# Nanobody design against a GspG C-terminal domain-containing protein

The target is the type II secretion system protein GspG C-terminal domain-containing protein from *Brevifollis gellanilyticus*.

Target sequence, possibly a single domain: MRDLQVALGHYRTEYNTWPDDPALATSDDVPAKVRGPLMDALLGNNPRSIMFFNPTNAEPGHSPGLVKEAGVSAMHDVWGSSYFLMLDMNGDGQVKNPERLPGAVPNPRAKPLGEFLPMLKAAFSAGPDRDPNTWADNITTWR

Starting nanobody, numbered sequentially rather than by an antibody scheme: DVQLVESGGGLVQPGGSLRLSCAASESIASFSNMAWYRQGPGEQRELVAVITRGGSTKYADSVKGRFTISRDNAKNMVYLLMSNLRPEDTAVYYCNRSRRGPWGQGTQVTVSS

Every structure and outcome here comes from computational prediction, and none from an assay.

## Round 1: Arg100Tyr

What Arg100Tyr does to predicted binding is weaken it severely. In the starting design, our first reference, the binder's CDR3 residue Arg100 forms salt bridges with target Asp28 and Asp92. It also hydrogen-bonds to target Asn90 and the Gln94 backbone, and lies against Asp29 and Phe116. With tyrosine, the complex cannot be modelled reliably, probably because a neutral ring cannot replace a long, positive side chain among these acidic loops.

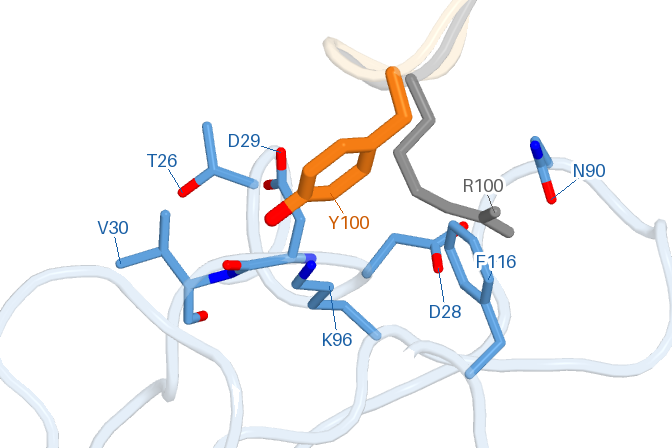
Arg100Tyr laid onto the earlier design's pose near target Asp28, Asp29, Asn90 and Phe116, with the old side chain gray, the new one orange and target residues blue. Each close-up shows one of several predicted models, with close polar atoms joined by dashes; some don't hold up in repeat predictions, and the text doesn't count them.

## Round 2: Ser32Arg

In the event of Ser32Arg, predicted affinity falls sharply. The binder's Ser32, in CDR1, only grazes target Thr17, Trp18, Pro19 and Met89, and the variant has no dependable placement. That patch is uncharged, so arginine may bring too much bulk and a charge with no partner.

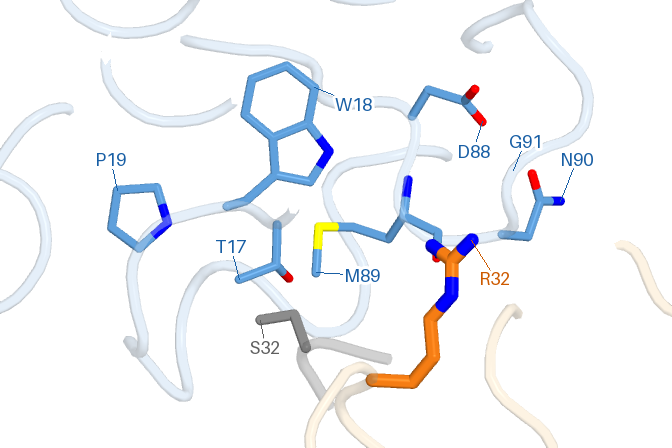
Ser32Arg beside target Thr17, Trp18, Pro19 and Met89.

## Round 3: Ser32Arg/Arg99Phe

Note on Ser32Arg/Arg99Phe: predicted binding goes far down. The binder's Arg99, in CDR3, rests against target Thr26 and forms a salt bridge with Asp29, which phenylalanine cannot do. Again no trustworthy complex emerges, but Ser32Arg has that effect alone, so the cost of Arg99Phe is unknown.

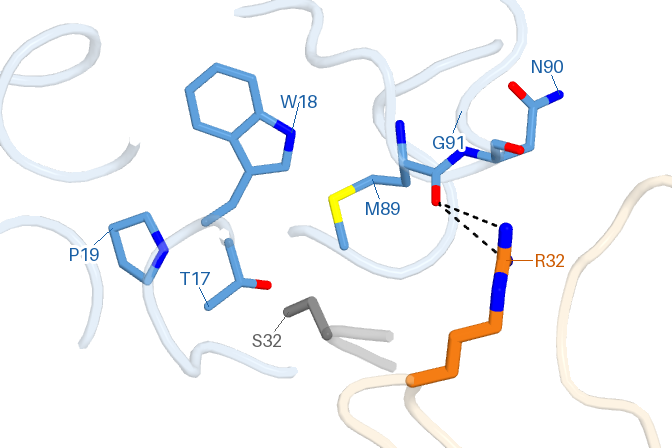
Ser32Arg with target Thr17, Trp18, Pro19, Met89 and Asn90.

## Round 4: Asn33Phe/Lys58Glu

Benchmarked against the reference, Asn33Phe/Lys58Glu ranks lower for predicted binding. In CDR1, Phe33 keeps the asparagine's contacts with target Ala25 and Met89 and also reaches Asp21, Pro22 and Leu24. In CDR2, Glu58 meets target Pro22 as lysine did.

Nearby, binder Thr52 loses touch with target Asp21, and binder Arg53 loses its backbone hydrogen bond to target Asp20. The ring may crowd CDR2, or glutamate may be unwelcome on this acidic face.

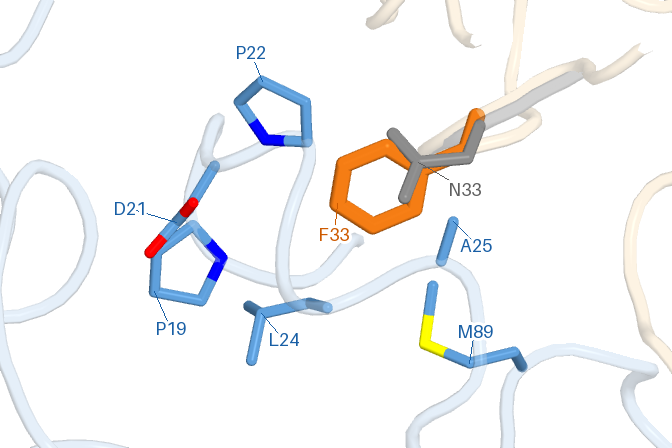
Asn33Phe among target Asp21, Pro22, Leu24, Ala25 and Met89.

## Round 5: Ser56Arg

Predicted affinity for the Ser56Arg variant goes up. Serine at this CDR2 position only brushes target Asp20 and Pro22. Arginine forms a salt bridge with Asp20, hydrogen-bonds to its backbone and lies along the helical residues Pro22 and Pro37. Its reach and charge plausibly outweigh the loss of binder Arg97's hydrogen bond to the target Asn90 backbone. This variant becomes the reference.

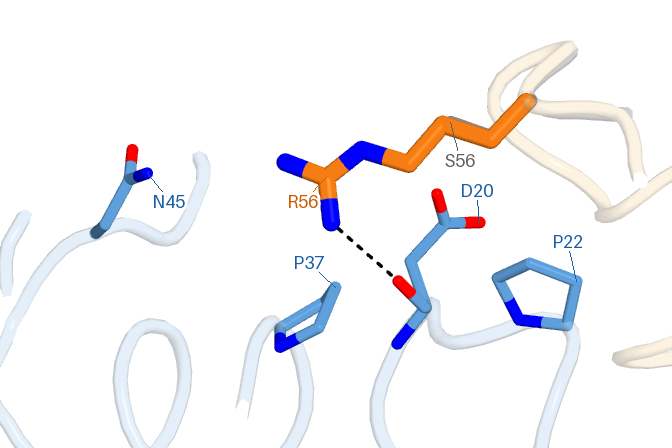
Ser56Arg near target Asp20, Pro22, Pro37 and Asn45.

## Round 6: Ser32Arg/Thr57Ile

What Ser32Arg/Thr57Ile does to modelled binding is weaken it greatly. Before the substitutions, binder Ser32 skims the target's Thr17 to Pro19 stretch and Met89, while Thr57 in CDR2 has marginal contact with target Pro22. The variant finds no reliable binding mode. Arg32 is again the likely cause, which leaves the isoleucine's effect unresolved.

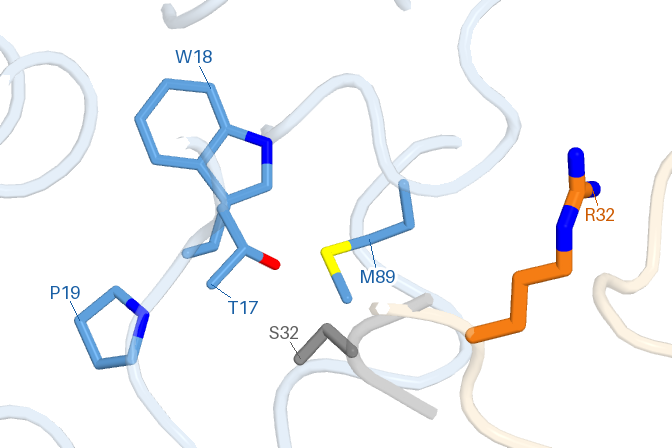
Ser32Arg against target Thr17, Trp18, Pro19 and Met89.

## Round 7: Asn33Val/Lys58Leu

In the event of Asn33Val/Lys58Leu, affinity is expected to increase. Binder Val33 gives up the hydrogen bond that asparagine makes to the target Asp21 backbone in the reference, but stays against Ala25 and Met89. Binder Leu58 keeps the contact with target Pro22. These partners are nonpolar, so modest hydrophobic side chains may suit them better, though neither substitution is tested alone.

Elsewhere, binder Arg97 trades a hydrogen bond to the target Met89 backbone for one to the Asn90 backbone. Binder Arg53 gains contact with target Thr17 and loses its backbone bond to Asp20. Both substitutions enter the reference.

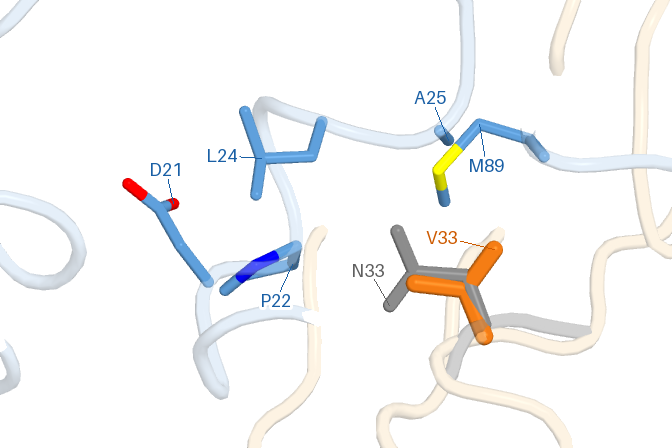
Asn33Val beside target Asp21, Leu24, Ala25 and Met89.

## Round 8: Arg56Tyr/Ser98Pro

Note on Arg56Tyr/Ser98Pro: computed binding drops steeply. Binder Tyr56 covers target Asp20, Asp21 and Pro22 but cannot keep the Asp20 salt bridge. In CDR3, Ser98 hydrogen-bonds to target Asp28 and touches Met89 and Asn90, whereas Pro98 offers only a backbone hydrogen bond to Asn90.

The nanobody also shifts: its Val50 leaves target Pro22 and Ala25, its Thr52 moves from target Asp20 toward Ala25, and its Ser32 engages target Thr17 and Met89. The lost charge, proline's rigidity or both could be responsible.

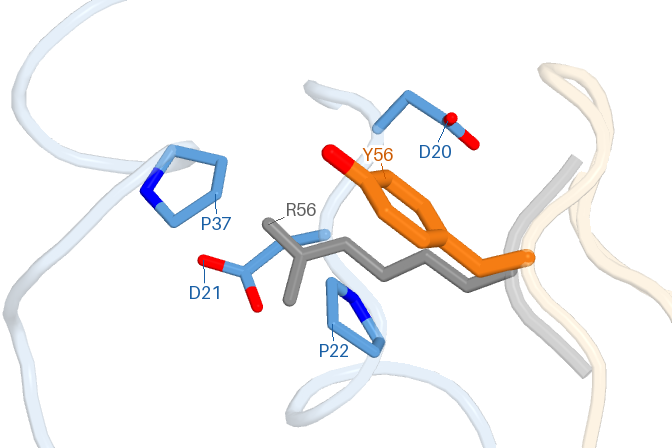
Arg56Tyr near target Asp20, Asp21, Pro22 and Pro37, with the old binder laid onto the new pose.

## Round 9: Thr52Val/Leu58Tyr

Against the reference, Thr52Val/Leu58Tyr ranks lower for predicted binding. Binder Val52 fills the threonine's place against target Asp20, Asp21 and Pro22, but has no hydroxyl to hydrogen-bond with Asp20. Binder Tyr58 reaches only target Pro22, as leucine does.

Salt bridges also disappear between binder Arg56 and target Asp20, and between binder Arg100 and target Asp28. These polar losses probably outweigh the added contacts of binder Ser32 and Arg56, although the tyrosine may share the blame.

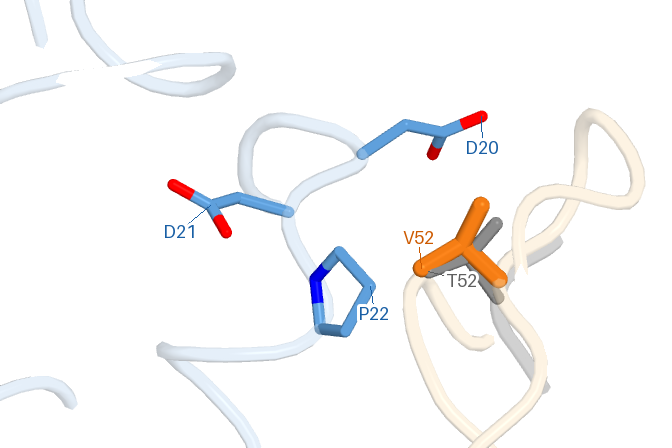
Thr52Val facing target Asp20, Asp21 and Pro22.

## Round 10: Arg97Tyr/Arg100Ser

Predicted affinity for the Arg97Tyr/Arg100Ser variant goes down by a wide margin. In CDR3, Tyr97 still touches target Asn90 but loses the hydrogen bond to its backbone. Binder Ser100 hydrogen-bonds to target Asp28, yet gives up the salt bridges and the reach to Asp92, Gln94 and Phe116. Given round 1, losing Arg100 is the likelier main cause, with the variant also shedding positive charge at position 97.

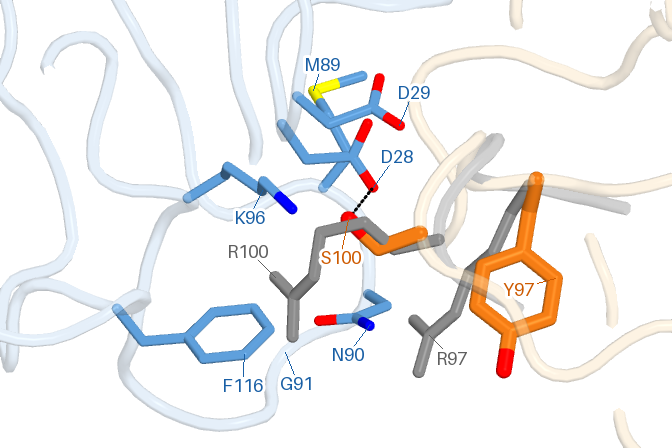
Arg97Tyr/Arg100Ser near target Asp28, Asp29, Asn90 and Phe116.

## Round 11: Thr52Asn/Arg53Tyr

What Thr52Asn/Arg53Tyr does to predicted binding is weaken it drastically. In the reference, binder Thr52 hydrogen-bonds to target Asp20, while binder Arg53 hydrogen-bonds to the target Tyr15 backbone and touches Thr17. The variant cannot be positioned with confidence, so it has no contacts to explain the result. Asparagine may have the wrong geometry for Asp20, or tyrosine may fit this CDR2 turn poorly.

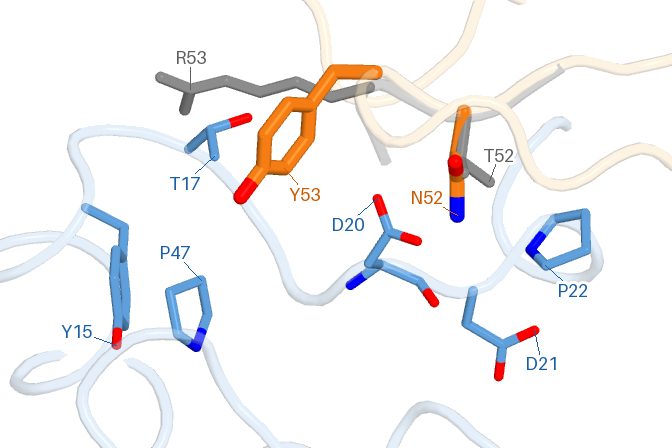
Thr52Asn/Arg53Tyr laid onto the earlier design's pose, beside target Tyr15, Thr17, Asp20 and Pro22.

## Round 12: Ser32Leu/Gly101Ser

With Ser32Leu/Gly101Ser, affinity is predicted to increase. Binder Leu32 exchanges a backbone hydrogen bond to target Thr17 for nonpolar contact with Trp18 and Met89. In CDR3, Ser101 loses the glycine's backbone hydrogen bond to target Asn90 and only grazes it, while binder Arg97 regains its bond to the target Met89 backbone.

Binder Ser30 and Arg53 lose interactions with target Thr17, and binder Arg56 loses its salt bridge to target Asp20. Better filling of the Trp18 and Met89 patch may more than compensate, though Ser101 could also help by shaping CDR3. The pair is carried into the reference.

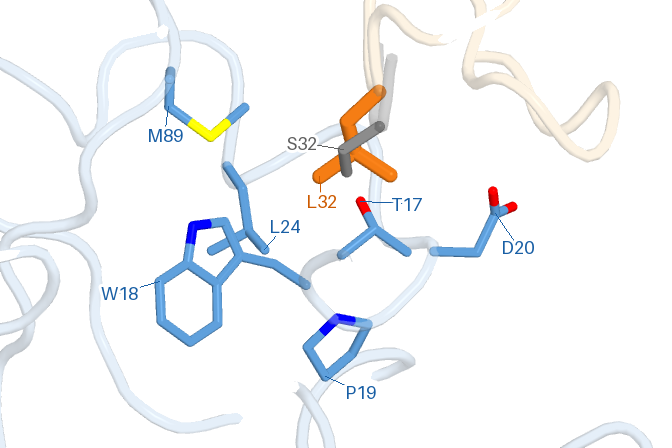
Ser32Leu beside target Thr17, Trp18, Pro19 and Met89.

## Round 13: Ser98Asn/Ser101Thr

Note on Ser98Asn/Ser101Thr: predicted binding goes down. Binder Asn98 keeps the serine's contact with target Asn90 but loses Met89, and binder Thr101 has no persistent partner. Binder Arg97 also stops resting against target Asn90. Slightly larger side chains may keep CDR3 from lying close to this target loop.

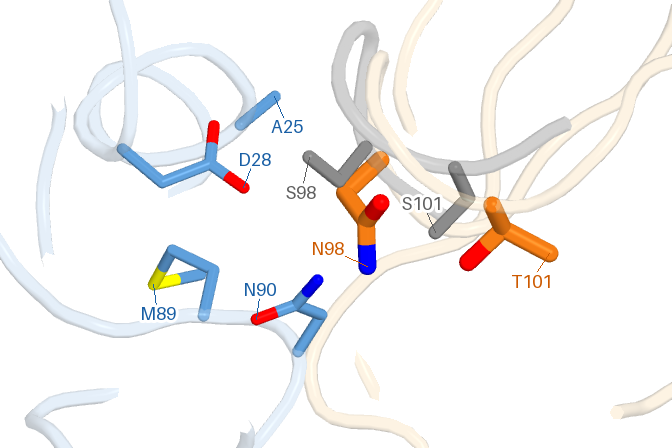
Ser98Asn/Ser101Thr near target Ala25, Asp28, Met89 and Asn90.

## Round 14: Leu32Ser/Val33Phe

Benchmarked against the reference, Leu32Ser/Val33Phe ranks far lower for modelled binding. Binder Ser32 hydrogen-bonds to target Thr17 but abandons Trp18 and Met89. Binder Phe33 meets target Ala25 and Met89 just as valine does.

Binder Ser98 loses target Met89, and binder Thr52 loses target Asp21, as it did with Phe33 in round 4. That repetition suggests the ring crowds its neighbours, though removing Leu32 may add to the cost.

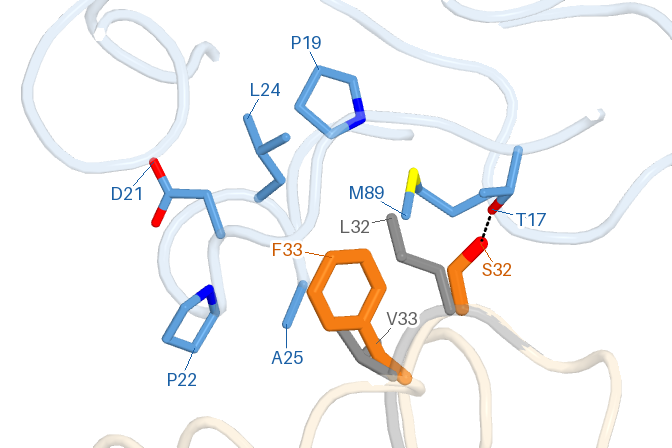
Leu32Ser/Val33Phe with target Thr17, Pro19, Ala25 and Met89.

## Round 15: Arg100Gln

Predicted affinity for the Arg100Gln variant falls a long way. Binder Gln100 hydrogen-bonds to target Asp29 and Asn90, but the salt bridges to Asp28 and Asp92 vanish, along with the Gln94 and Phe116 contacts. Binder Arg97 also loses its bond to the target Met89 backbone. This lone substitution suggests that hydrogen bonding is insufficient here without arginine's charge and length.

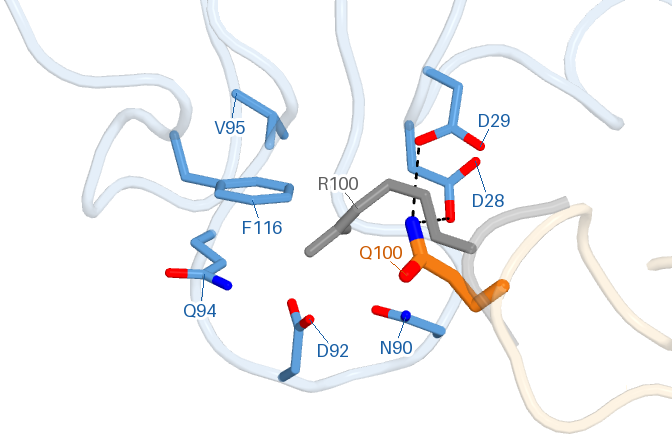
Arg100Gln among target Asp28, Asp29, Asn90, Asp92 and Phe116.

## Round 16: Leu32Asn

What Leu32Asn does to predicted binding is leave it about as is. Binder Asn32 keeps the leucine's contacts with target Trp18 and Met89, and adds hydrogen bonds to Thr17 and the backbones of Trp18 and Pro19. Those bonds may merely repay the cost of stripping water from the amide. The two side chains are similar in shape, so fit seems to matter more than hydrophobicity. The reference keeps Leu32.

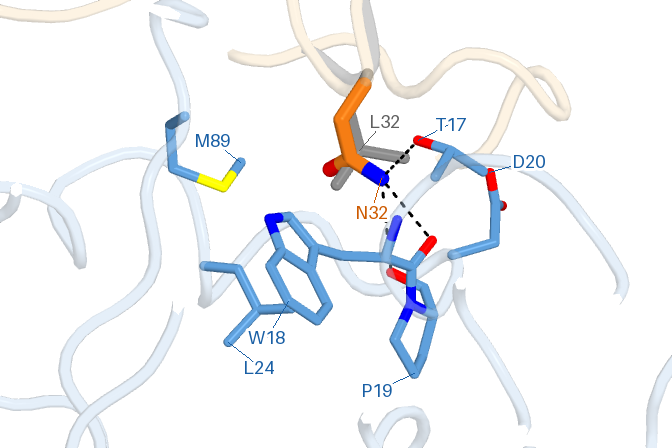
Leu32Asn against target Thr17, Trp18, Pro19 and Met89.

## Round 17: Leu32Val/Ser101Glu

In the event of Leu32Val/Ser101Glu, affinity is expected to decrease. Binder Val32 still touches target Trp18 and Met89, and binder Glu101 turns a glancing contact with target Asn90 into a backbone hydrogen bond. Binder Arg53 and Arg100 even gain hydrogen bonds, to target Asp20 and Asn90 respectively. The contacts do not explain the decline, though valine's shorter reach or glutamate's charge near the acidic loops might.

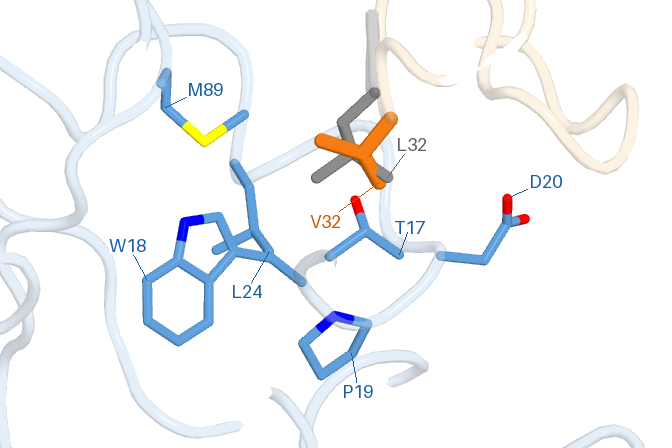
Leu32Val beside target Trp18, Pro19, Leu24 and Met89.

## What this target wants from a binder

The best design is the round 12 variant, which carries Ser32Leu/Asn33Val/Ser56Arg/Lys58Leu/Gly101Ser. It has a confidently modelled interface and ranks far above the starting design for predicted binding.

Final sequence: DVQLVESGGGLVQPGGSLRLSCAASESIASFLVMAWYRQGPGEQRELVAVITRGGRTLYADSVKGRFTISRDNAKNMVYLLMSNLRPEDTAVYYCNRSRRSPWGQGTQVTVSS

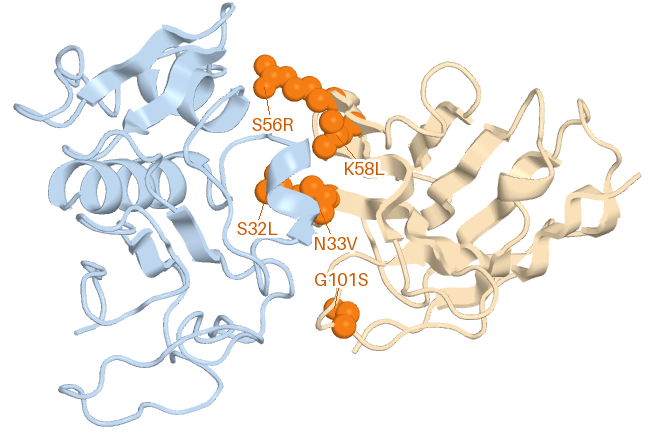
The whole final complex, with the target pale blue, the binder pale orange and side chains that differ from the start as orange spheres.

In CDR3, the predictions most clearly favor arginine at binder position 100, bridging target Asp28 and Asp92. Binder Arg99 pairs with target Asp29, while Arg97 and the small Ser98 lie along target Met89 and Asn90. Those supporting residues, like binder Ser101, are only ever changed in pairs, so their individual value is less certain.

In CDR2, the predictions favor polar partners for target Asp20 and nonpolar cover for Pro22. The binder's Thr52 hydroxyl and Gly54 backbone hydrogen-bond to Asp20, and its Val50 and Leu58 sit against Pro22. Arginine at binder position 56 helps on its own, although the final model keeps its bond to the Asp20 backbone rather than the salt bridge.

In CDR1, they favor a medium-sized neutral side chain at position 32, either leucine or asparagine, against target Trp18 and Met89. A compact valine at binder position 33 suits target Ala25 and Met89.

The firmest things to avoid are replacing binder Arg100 and placing arginine at position 32. On weaker evidence from paired substitutions, the predictions also disfavor phenylalanine at binder position 33, replacing Thr52 or Ser98, and adding glutamate at 58 or 101 opposite this acidic surface.